Engineer: The target is a Pedobacter protein of the SMI1 / KNR4 family (SUKH-1): MSRSLFAKKDIEELLHLLKRRKARVEHVDEVPVSDVHYLMYISAYEGVEVTPDIELFGYEKALKENRYIEENYPDLSLSLWMIGSSGQGDGWFLDRNSGFILFYDHDQGEYNEKSGFLSFQIGFLEFIQAAFLFQEFESLLEEDHSVEESEKLLKIGLDAINPIIFDLYPYKY

The starting design is a 70-residue minibinder: SLEERIEKLAHAITSHLRLIDRLADKVEQKLDEGDYEEARATAEIALPFIDRAIKLIEDFIEKIEEYLRQ

The predicted pose of the binder on its target:
Amino acid sequence: MSRSLFAKKDIEELLHLLKRRKARVEHVDEVPVSDVHYLMYISAYEGVEVTPDIELFGYEKALKENRYIEENYPDLSLSLWMIGSSGQGDGWFLDRNSGFILFYDHDQGEYNEKSGFLSFQIGFLEFIQAAFLFQEFESLLEEDHSVEESEKLLKIGLDAINPIIFDLYPYKY
Amino acid sequence: SLEERIEKLAHAITSHLRLIDRLADKVEQKLDEGDYEEARATAEIALPFIDRAIKLIEDFIEKIEEYLRQ
């Protein structure tokens, strides 16, 4: 089968890279988002650190983190669902209304207004597709591959998902 | 919790330092092979990871100091 570096993966290919839960989540209705791909993920798969900058929470951690937001920032909880974090403490979110991925830079301090969140204007599927390309790039840096070629291939792969991603991703190489 | 923040920072520091160490090994390998252009490129791509590791370590120290004041 033909394999090219940085090829975009469809949802089935992505899910095969993830670890399945022993039992499906019984009460997925506690997750107040409608993104189909996120619901497929959160109901059946364990959390994963795709790169040090992108940890995707599993069901229990997502509930725990979002309870904190609901208790301490109730207005934001109405429009945001936290799906992950970075090692630095940055936050990855789904906008509950638009379905877009949002990013919050921890250097801003406490969550404040929605204007402090950067919208990627992509949904969960495109986000997780991109996350695995970043993982592949970081893995390739360790191998006997040209750094310059790897950077070009990464940009081509990200642009094939959505051209907005390369420019907006906060962790520049 | 503060403890959870500290543990996550420590994990992120370790992950960055491991990659930086492997990139340093690759620089030495490329020098041994006589590929000075790839050695330079490998050293250059390490810079953003080093910059992030410094920030992570600074944040970790700040959180440890906060924890010790409790």
């Amino acid at each position: 089968m033909s394999r090219s570096l940085f090829a975009k993966k469809d949802i089935e290919e992505l899910l095969h890279l993830l670890k399945r839960r022993k039992a499906r989540v019984e009460h997925v209705d506690e997750v107040p988002v409608s993104d189909v791909h996120y619901l497929m993920y959160i109901s059946a798969y364990e959390g994963v650190e795709v790169t040090p900058d992108i940890e995707l929470f599993g069901y229990e951690k997502a509930l725990k983190e979002n309870r904190y937001i609901e208790e301490n920032y109730p207005d934001l909880s109405l429009s945001l669902w936290m799906i992950g974090s970075s090692g630095q403490g940055d936050g990855w979110f789904l906008d509950r209304n638009s379905g877009f991925i949002l990013f919050y830079d921890h250097d801003q301090g406490e969550y404040n207004e929605k204007s402090g969140f950067l919208s990627f204007q992509i949904g969960f599927l495109e986000f997780i597709q991109a996350a695995f390309l970043f993982q592949e790039f970081e893995s390739l840096l360790e191998e006997d591959h040209s750094v310059e070629e790897s950077e070009k291939l990464l940009k081509i792969g990200l642009d094939a998902i959505n051209p907005i991603i390369f420019d907006l991703y906060p962790y520049k190489y | 919790s503060l403890e959870e923040r500290i543990e996550k920072l420590a994990h992120a520091i370790t992950s960055h330092l491991r990659l930086i160490d492997r990139l340093a090994d690759k620089v030495e390998q490329k020098l041994d092979e006589g590929d000075y252009e790839e050695a330079r490129a490998t050293a250059e791509i390490a810079l953003p990871f080093i910059d992030r590791a410094i920030k992570l370590i600074e944040d970790f120290i700040e959180k440890i100091e906060e924890y010790l004041r409790q």

Where does it sit?

Analyst: Two binder helices lie across the target's loops around Pro52 and Gln88, its acidic stretch from Glu138 to Glu151, and its tail, ending at Tyr173. Every structure here is modelled, and every verdict on binding is a prediction drawn from that model, not a measurement.

Engineer: What does swapping the binder's proline 48 to asparagine do?

Analyst: The mutant is predicted to bind better and becomes the working design. Proline rests against target Tyr173. Asparagine keeps that contact, reaches target Lys172 and hydrogen-bonds to the Tyr173 backbone. That bond may explain the gain, though removing a proline could also steady the second helix.

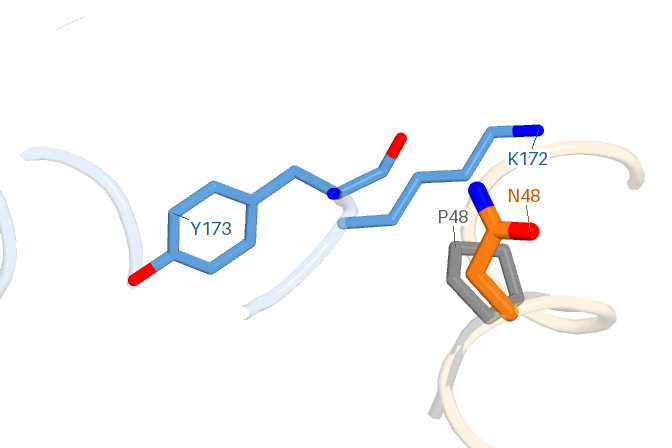
Proline 48 to asparagine, with the old side chain gray, the new one orange, and target Lys172 and Tyr173 blue. The close-ups each come from a single predicted structure, whose polar contacts are dashed; some don't hold up in repeat predictions, and the text doesn't count them.

Engineer: And glutamate 4 to leucine with phenylalanine 49 to arginine?

Analyst: The modelled interaction gets much weaker. Position 4 loses its salt bridge to target Lys64. Arg49 pairs with target Glu138 and still meets Tyr173, but leaves Leu141. The new charge pair apparently cannot repay those losses, though neither swap can be blamed alone.

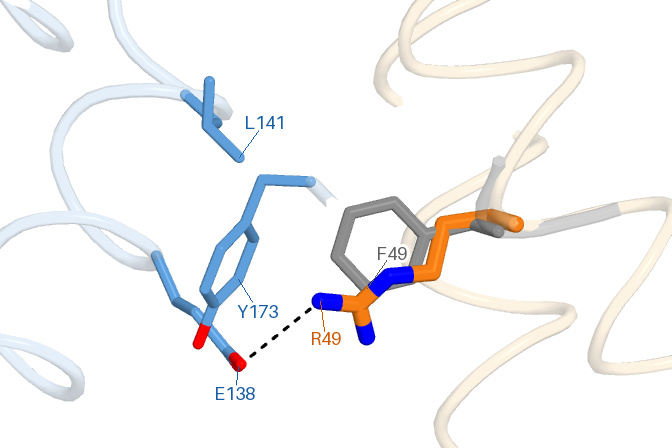
Phenylalanine 49 to arginine, beside target Glu138, Leu141 and Tyr173.

Engineer: What about arginine 5 to glutamine with leucine 19 to asparagine?

Analyst: This is expected to be a weaker binder. Position 5 gives up a hydrogen bond to the backbone of target Gln88. Leu19 lies against target Leu141 and Glu142, whereas asparagine keeps only the former and bonds to Glu138. Binder Lys26 and Ile45 also lose Leu141, suggesting a looser fit around it.

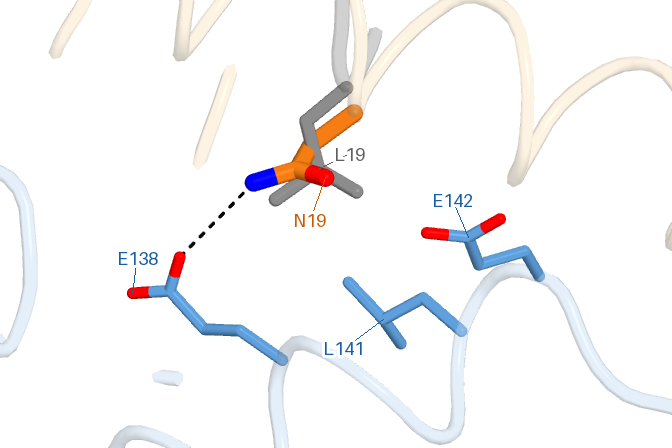
Leucine 19 to asparagine, with target Glu138, Leu141 and Glu142.

Engineer: Arginine 5 to serine, together with arginine 40 to leucine?

Analyst: By the model, that mutant is less likely to bind. Neither new residue holds the target steadily, so Arg5's bond to target Gln88 and Arg40's salt bridge to target Glu148 both go. Binder Lys55 also parts from target Asp107. Removing positive charges plausibly hurts against so acidic a surface.

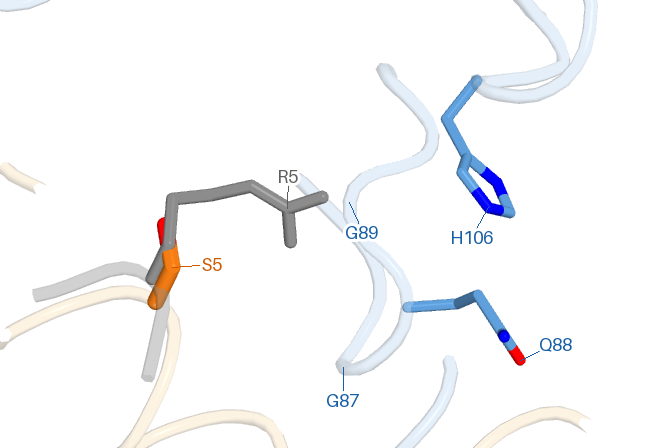
Arginine 5 to serine, near target Gly87, Gln88, Gly89 and His106.

Engineer: How about asparagine 48 to serine and phenylalanine 49 to valine?

Analyst: It is predicted to bind far worse. Serine touches target Tyr173 but loses the backbone bond and Lys172. Valine reaches neither of phenylalanine's target partners, Leu141 and Tyr173. Both replacements seem too short.

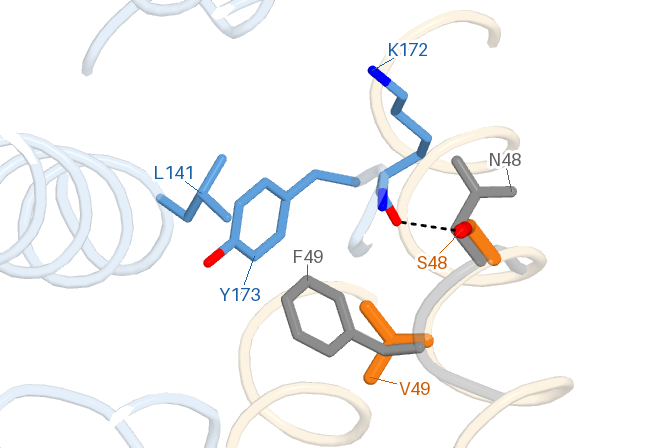
Asparagine 48 to serine and phenylalanine 49 to valine, with target Leu141, Lys172 and Tyr173.

Engineer: What happens with arginine 22 to glutamine?

Analyst: Predicted binding is about the same, so the working design keeps arginine. Either side chain leans on target Glu142, which suggests the charge here is dispensable.

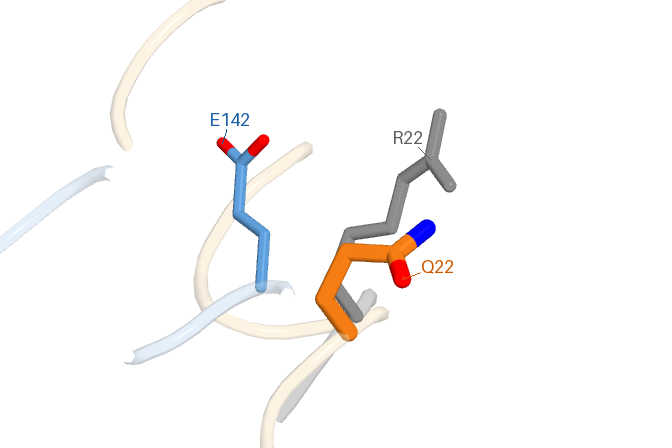
Arginine 22 to glutamine, beside target Glu142.

Engineer: And leucine 19 to asparagine with leucine 23 to valine?

Analyst: A much weaker binder is expected. Asn19 bonds to target Glu138 but no longer lies against Leu141 or Glu142. Val23 retains leucine's contact with target Leu141, yet binder Lys26 and Ile45 again lose theirs. Thinning the hydrophobic cover over that target leucine probably costs more than a hydrogen bond returns.

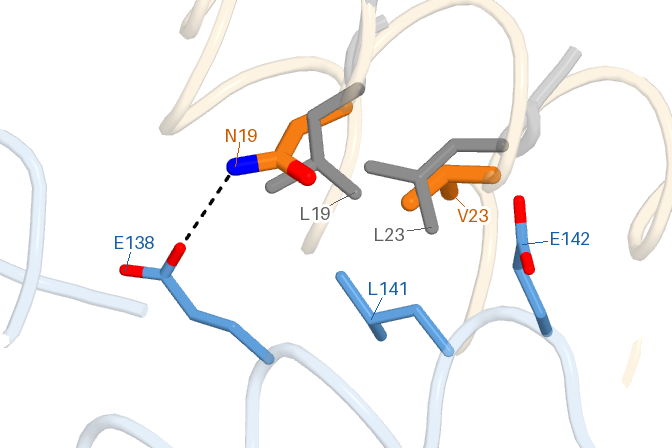
Leucine 19 to asparagine and leucine 23 to valine, facing target Glu138, Leu141 and Glu142.

Engineer: What about alanine 12 to tyrosine with leucine 56 to alanine?

Analyst: The modelled interaction gets stronger, and both swaps join Asn48 in the working design. Ala12 meets only target Gly87, while tyrosine spreads over Pro52, Asp53, Gly87 and Gln88, hydrogen-bonding to Asp53 and Gln88. Binder positions 56 and 59 let go of Gln88, and binder Arg52 trades target Asp53 for the Lys172 backbone. A ring with a polar tip spanning both loops is the likely benefit, but the swaps are not tested apart.

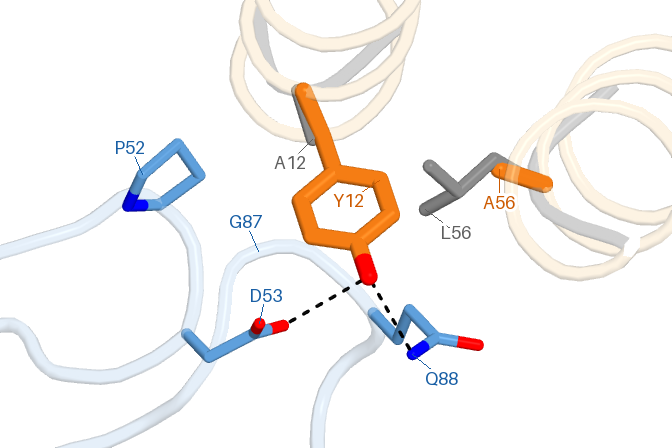
Alanine 12 to tyrosine and leucine 56 to alanine, with target Pro52, Asp53, Gly87 and Gln88.

Engineer: How does lysine 26 to aspartate fare?

Analyst: It is predicted to bind worse. Lysine donates hydrogen bonds to the target backbone at Leu141, Glu143 and His145. Aspartate cannot, and it puts a negative charge near target Asp144, which loses its salt bridge to binder Lys30. Lost bonds and repulsion probably both contribute.

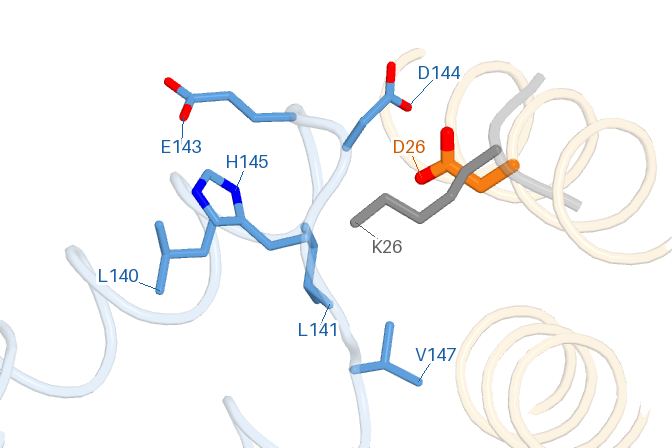
Lysine 26 to aspartate, near target Leu141, Glu143, Asp144 and His145.

Engineer: Histidine 16 to tyrosine, plus leucine 19 to isoleucine?

Analyst: The model makes this mutant far less likely to bind. His16 only grazes target Pro52, while tyrosine settles against it and bonds to Asp53. Meanwhile, binder Tyr12 loses its own Asp53 bond and its packing against target Gln88, and Ile19 lacks leucine's close fit to target Leu141 and Glu142. The two tyrosines may compete in this combination.

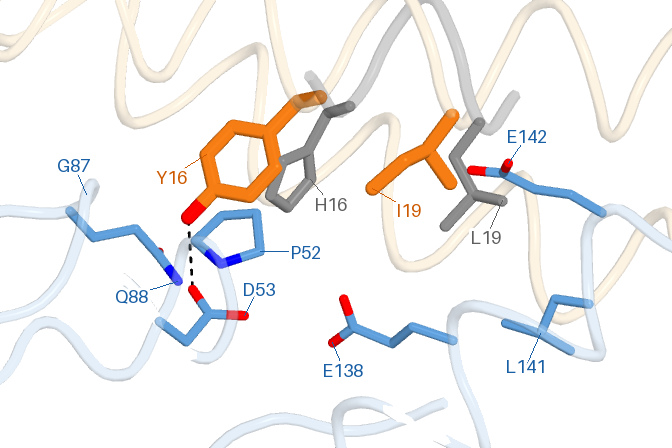
Histidine 16 to tyrosine and leucine 19 to isoleucine, with target Pro52, Asp53, Gln88, Leu141 and Glu142.

Engineer: And leucine 19 to isoleucine alone?

Analyst: The modelled interaction is essentially unchanged, and leucine stays. Isoleucine keeps target Glu142 and drops Leu141. That loss appears tolerable, so this swap alone does not explain the previous result.

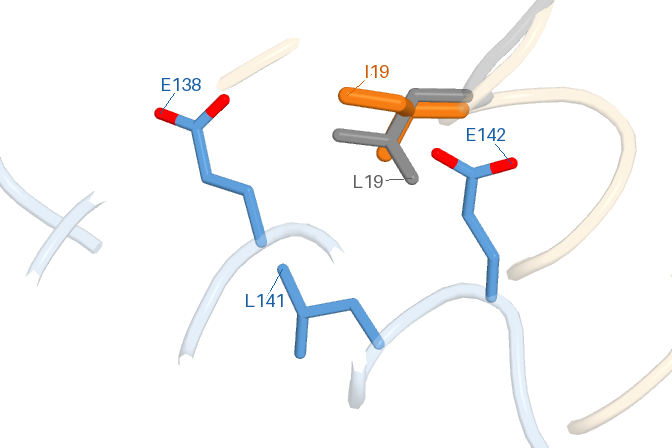
Leucine 19 to isoleucine, beside target Glu138, Leu141 and Glu142.

Engineer: What about serine 15 to valine with histidine 16 to tyrosine?

Analyst: It is expected to bind about equally well, and neither swap is kept. Both new residues press against target Pro52, which the old ones just brush, and Tyr16 bonds to target Asp53 and Glu138. Binder Arg18 loses its salt bridge to target Glu142, perhaps offsetting this. Here Tyr12 keeps its contacts, so Tyr16's effect seems to depend on its neighbours.

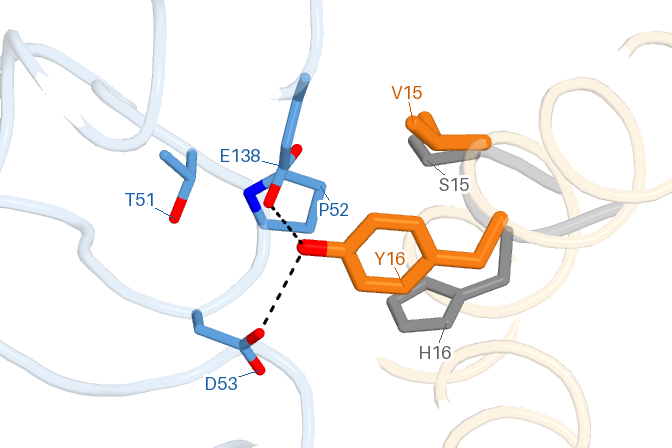
Serine 15 to valine and histidine 16 to tyrosine, near target Thr51, Pro52, Asp53 and Glu138.

Engineer: What does arginine 5 to tyrosine do?

Analyst: Predicted binding holds level, so arginine remains. Arginine bonds to the target backbone at Gly87 and Gln88. Tyrosine keeps the Gln88 bond and lies against Gln88 and Gly89. Glutamine and serine, each in a double mutant, lose that bond, so reach may matter more than charge.

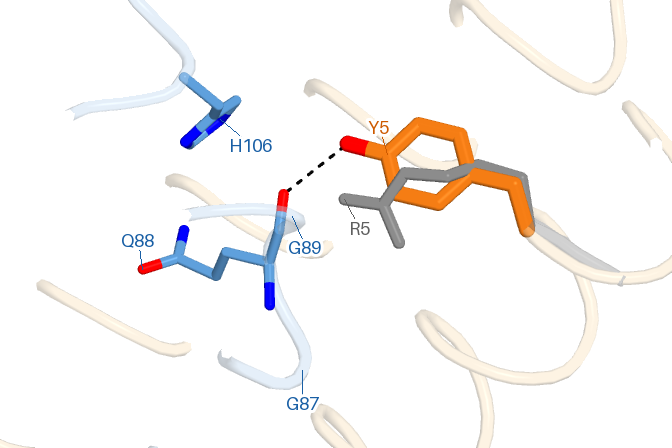
Arginine 5 to tyrosine, with target Gly87, Gln88, Gly89 and His106.

Engineer: Leucine 19 to isoleucine with arginine 52 to lysine?

Analyst: By the model, it is about as likely to bind, and the working design stands. Ile19 again holds only target Glu142. Lys52 stays against target Tyr171 and exchanges arginine's Lys172 backbone bond for a salt bridge to target Asp53, apparently an even trade.

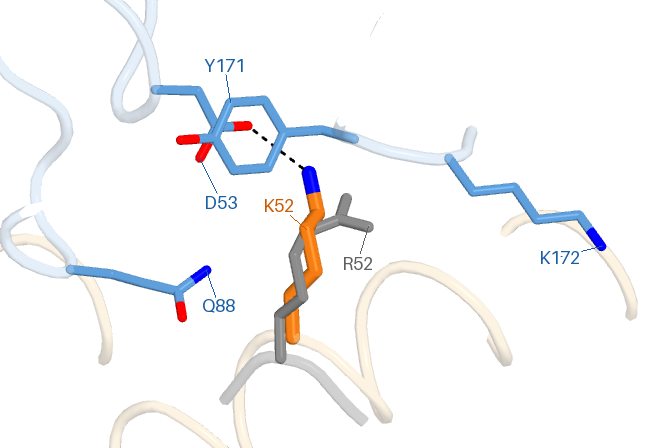
Arginine 52 to lysine, among target Asp53, Gln88, Tyr171 and Lys172.

Engineer: And leucine 19 to isoleucine with phenylalanine 49 to valine?

Analyst: This mutant is predicted to bind worse. Val49 loses target Leu141 and Tyr173, and Ile19 only skims leucine's former partners. Since isoleucine alone is tolerated, the missing aromatic ring is the likelier cause.

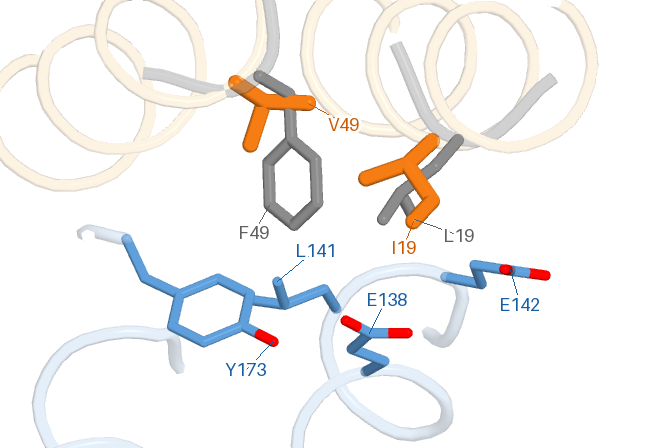
Leucine 19 to isoleucine and phenylalanine 49 to valine, with target Glu138, Leu141, Glu142 and Tyr173.

Engineer: How about serine 15 to valine with glutamine 29 to glutamate?

Analyst: Little changes in the modelled interaction, and neither swap is carried forward. Valine fits against target Pro52 more closely than serine, while Glu29 replaces a hydrogen bond to target Asp144 with a nearby like charge. The effects may cancel, or both may be small.

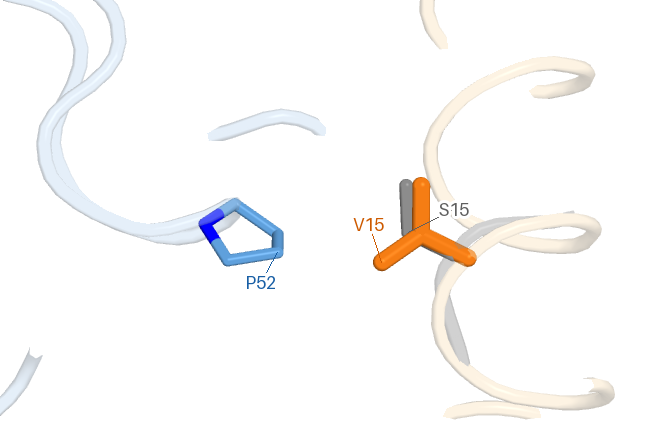
Serine 15 to valine, beside target Pro52.

Engineer: Which design comes out best?

Analyst: The one carrying proline 48 to asparagine, alanine 12 to tyrosine and leucine 56 to alanine. It is predicted to bind far better than the start, with a confidently modelled interface: SLEERIEKLAHYITSHLRLIDRLADKVEQKLDEGDYEEARATAEIALNFIDRAIKAIEDFIEKIEEYLRQ

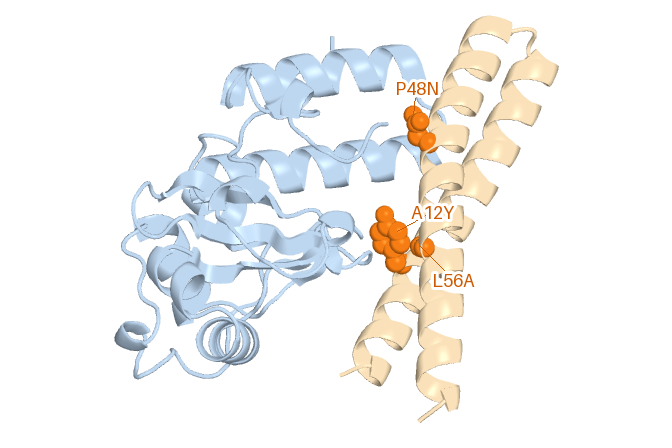
The whole final complex, with the target pale blue, the binder pale orange and the side chains changed from the start as orange spheres.

Engineer: So what does this target want from a binder?

Analyst: The predictions favor hydrophobic cover over target Leu141 and Tyr173, supplied by binder Leu19, Leu23, Ile45 and the ring of Phe49. Around it, they favor side chains that hydrogen-bond to the target's backbone: Lys26, Asn48 and a long residue such as arginine or tyrosine at position 5. Tyr12, introduced alongside Ala56, spans the target's Pro52 and Gln88 loops, while binder Lys8, Lys30, Arg40 and Lys55 pair with target acids. Binder positions 15, 22 and 52 allow some variation.

The predictions argue against an acid at position 26. With less certainty, because those swaps come in pairs, they also disfavor valine or arginine at 49, asparagine at 19, shorter residues at 5, and Tyr16 combined with Ile19.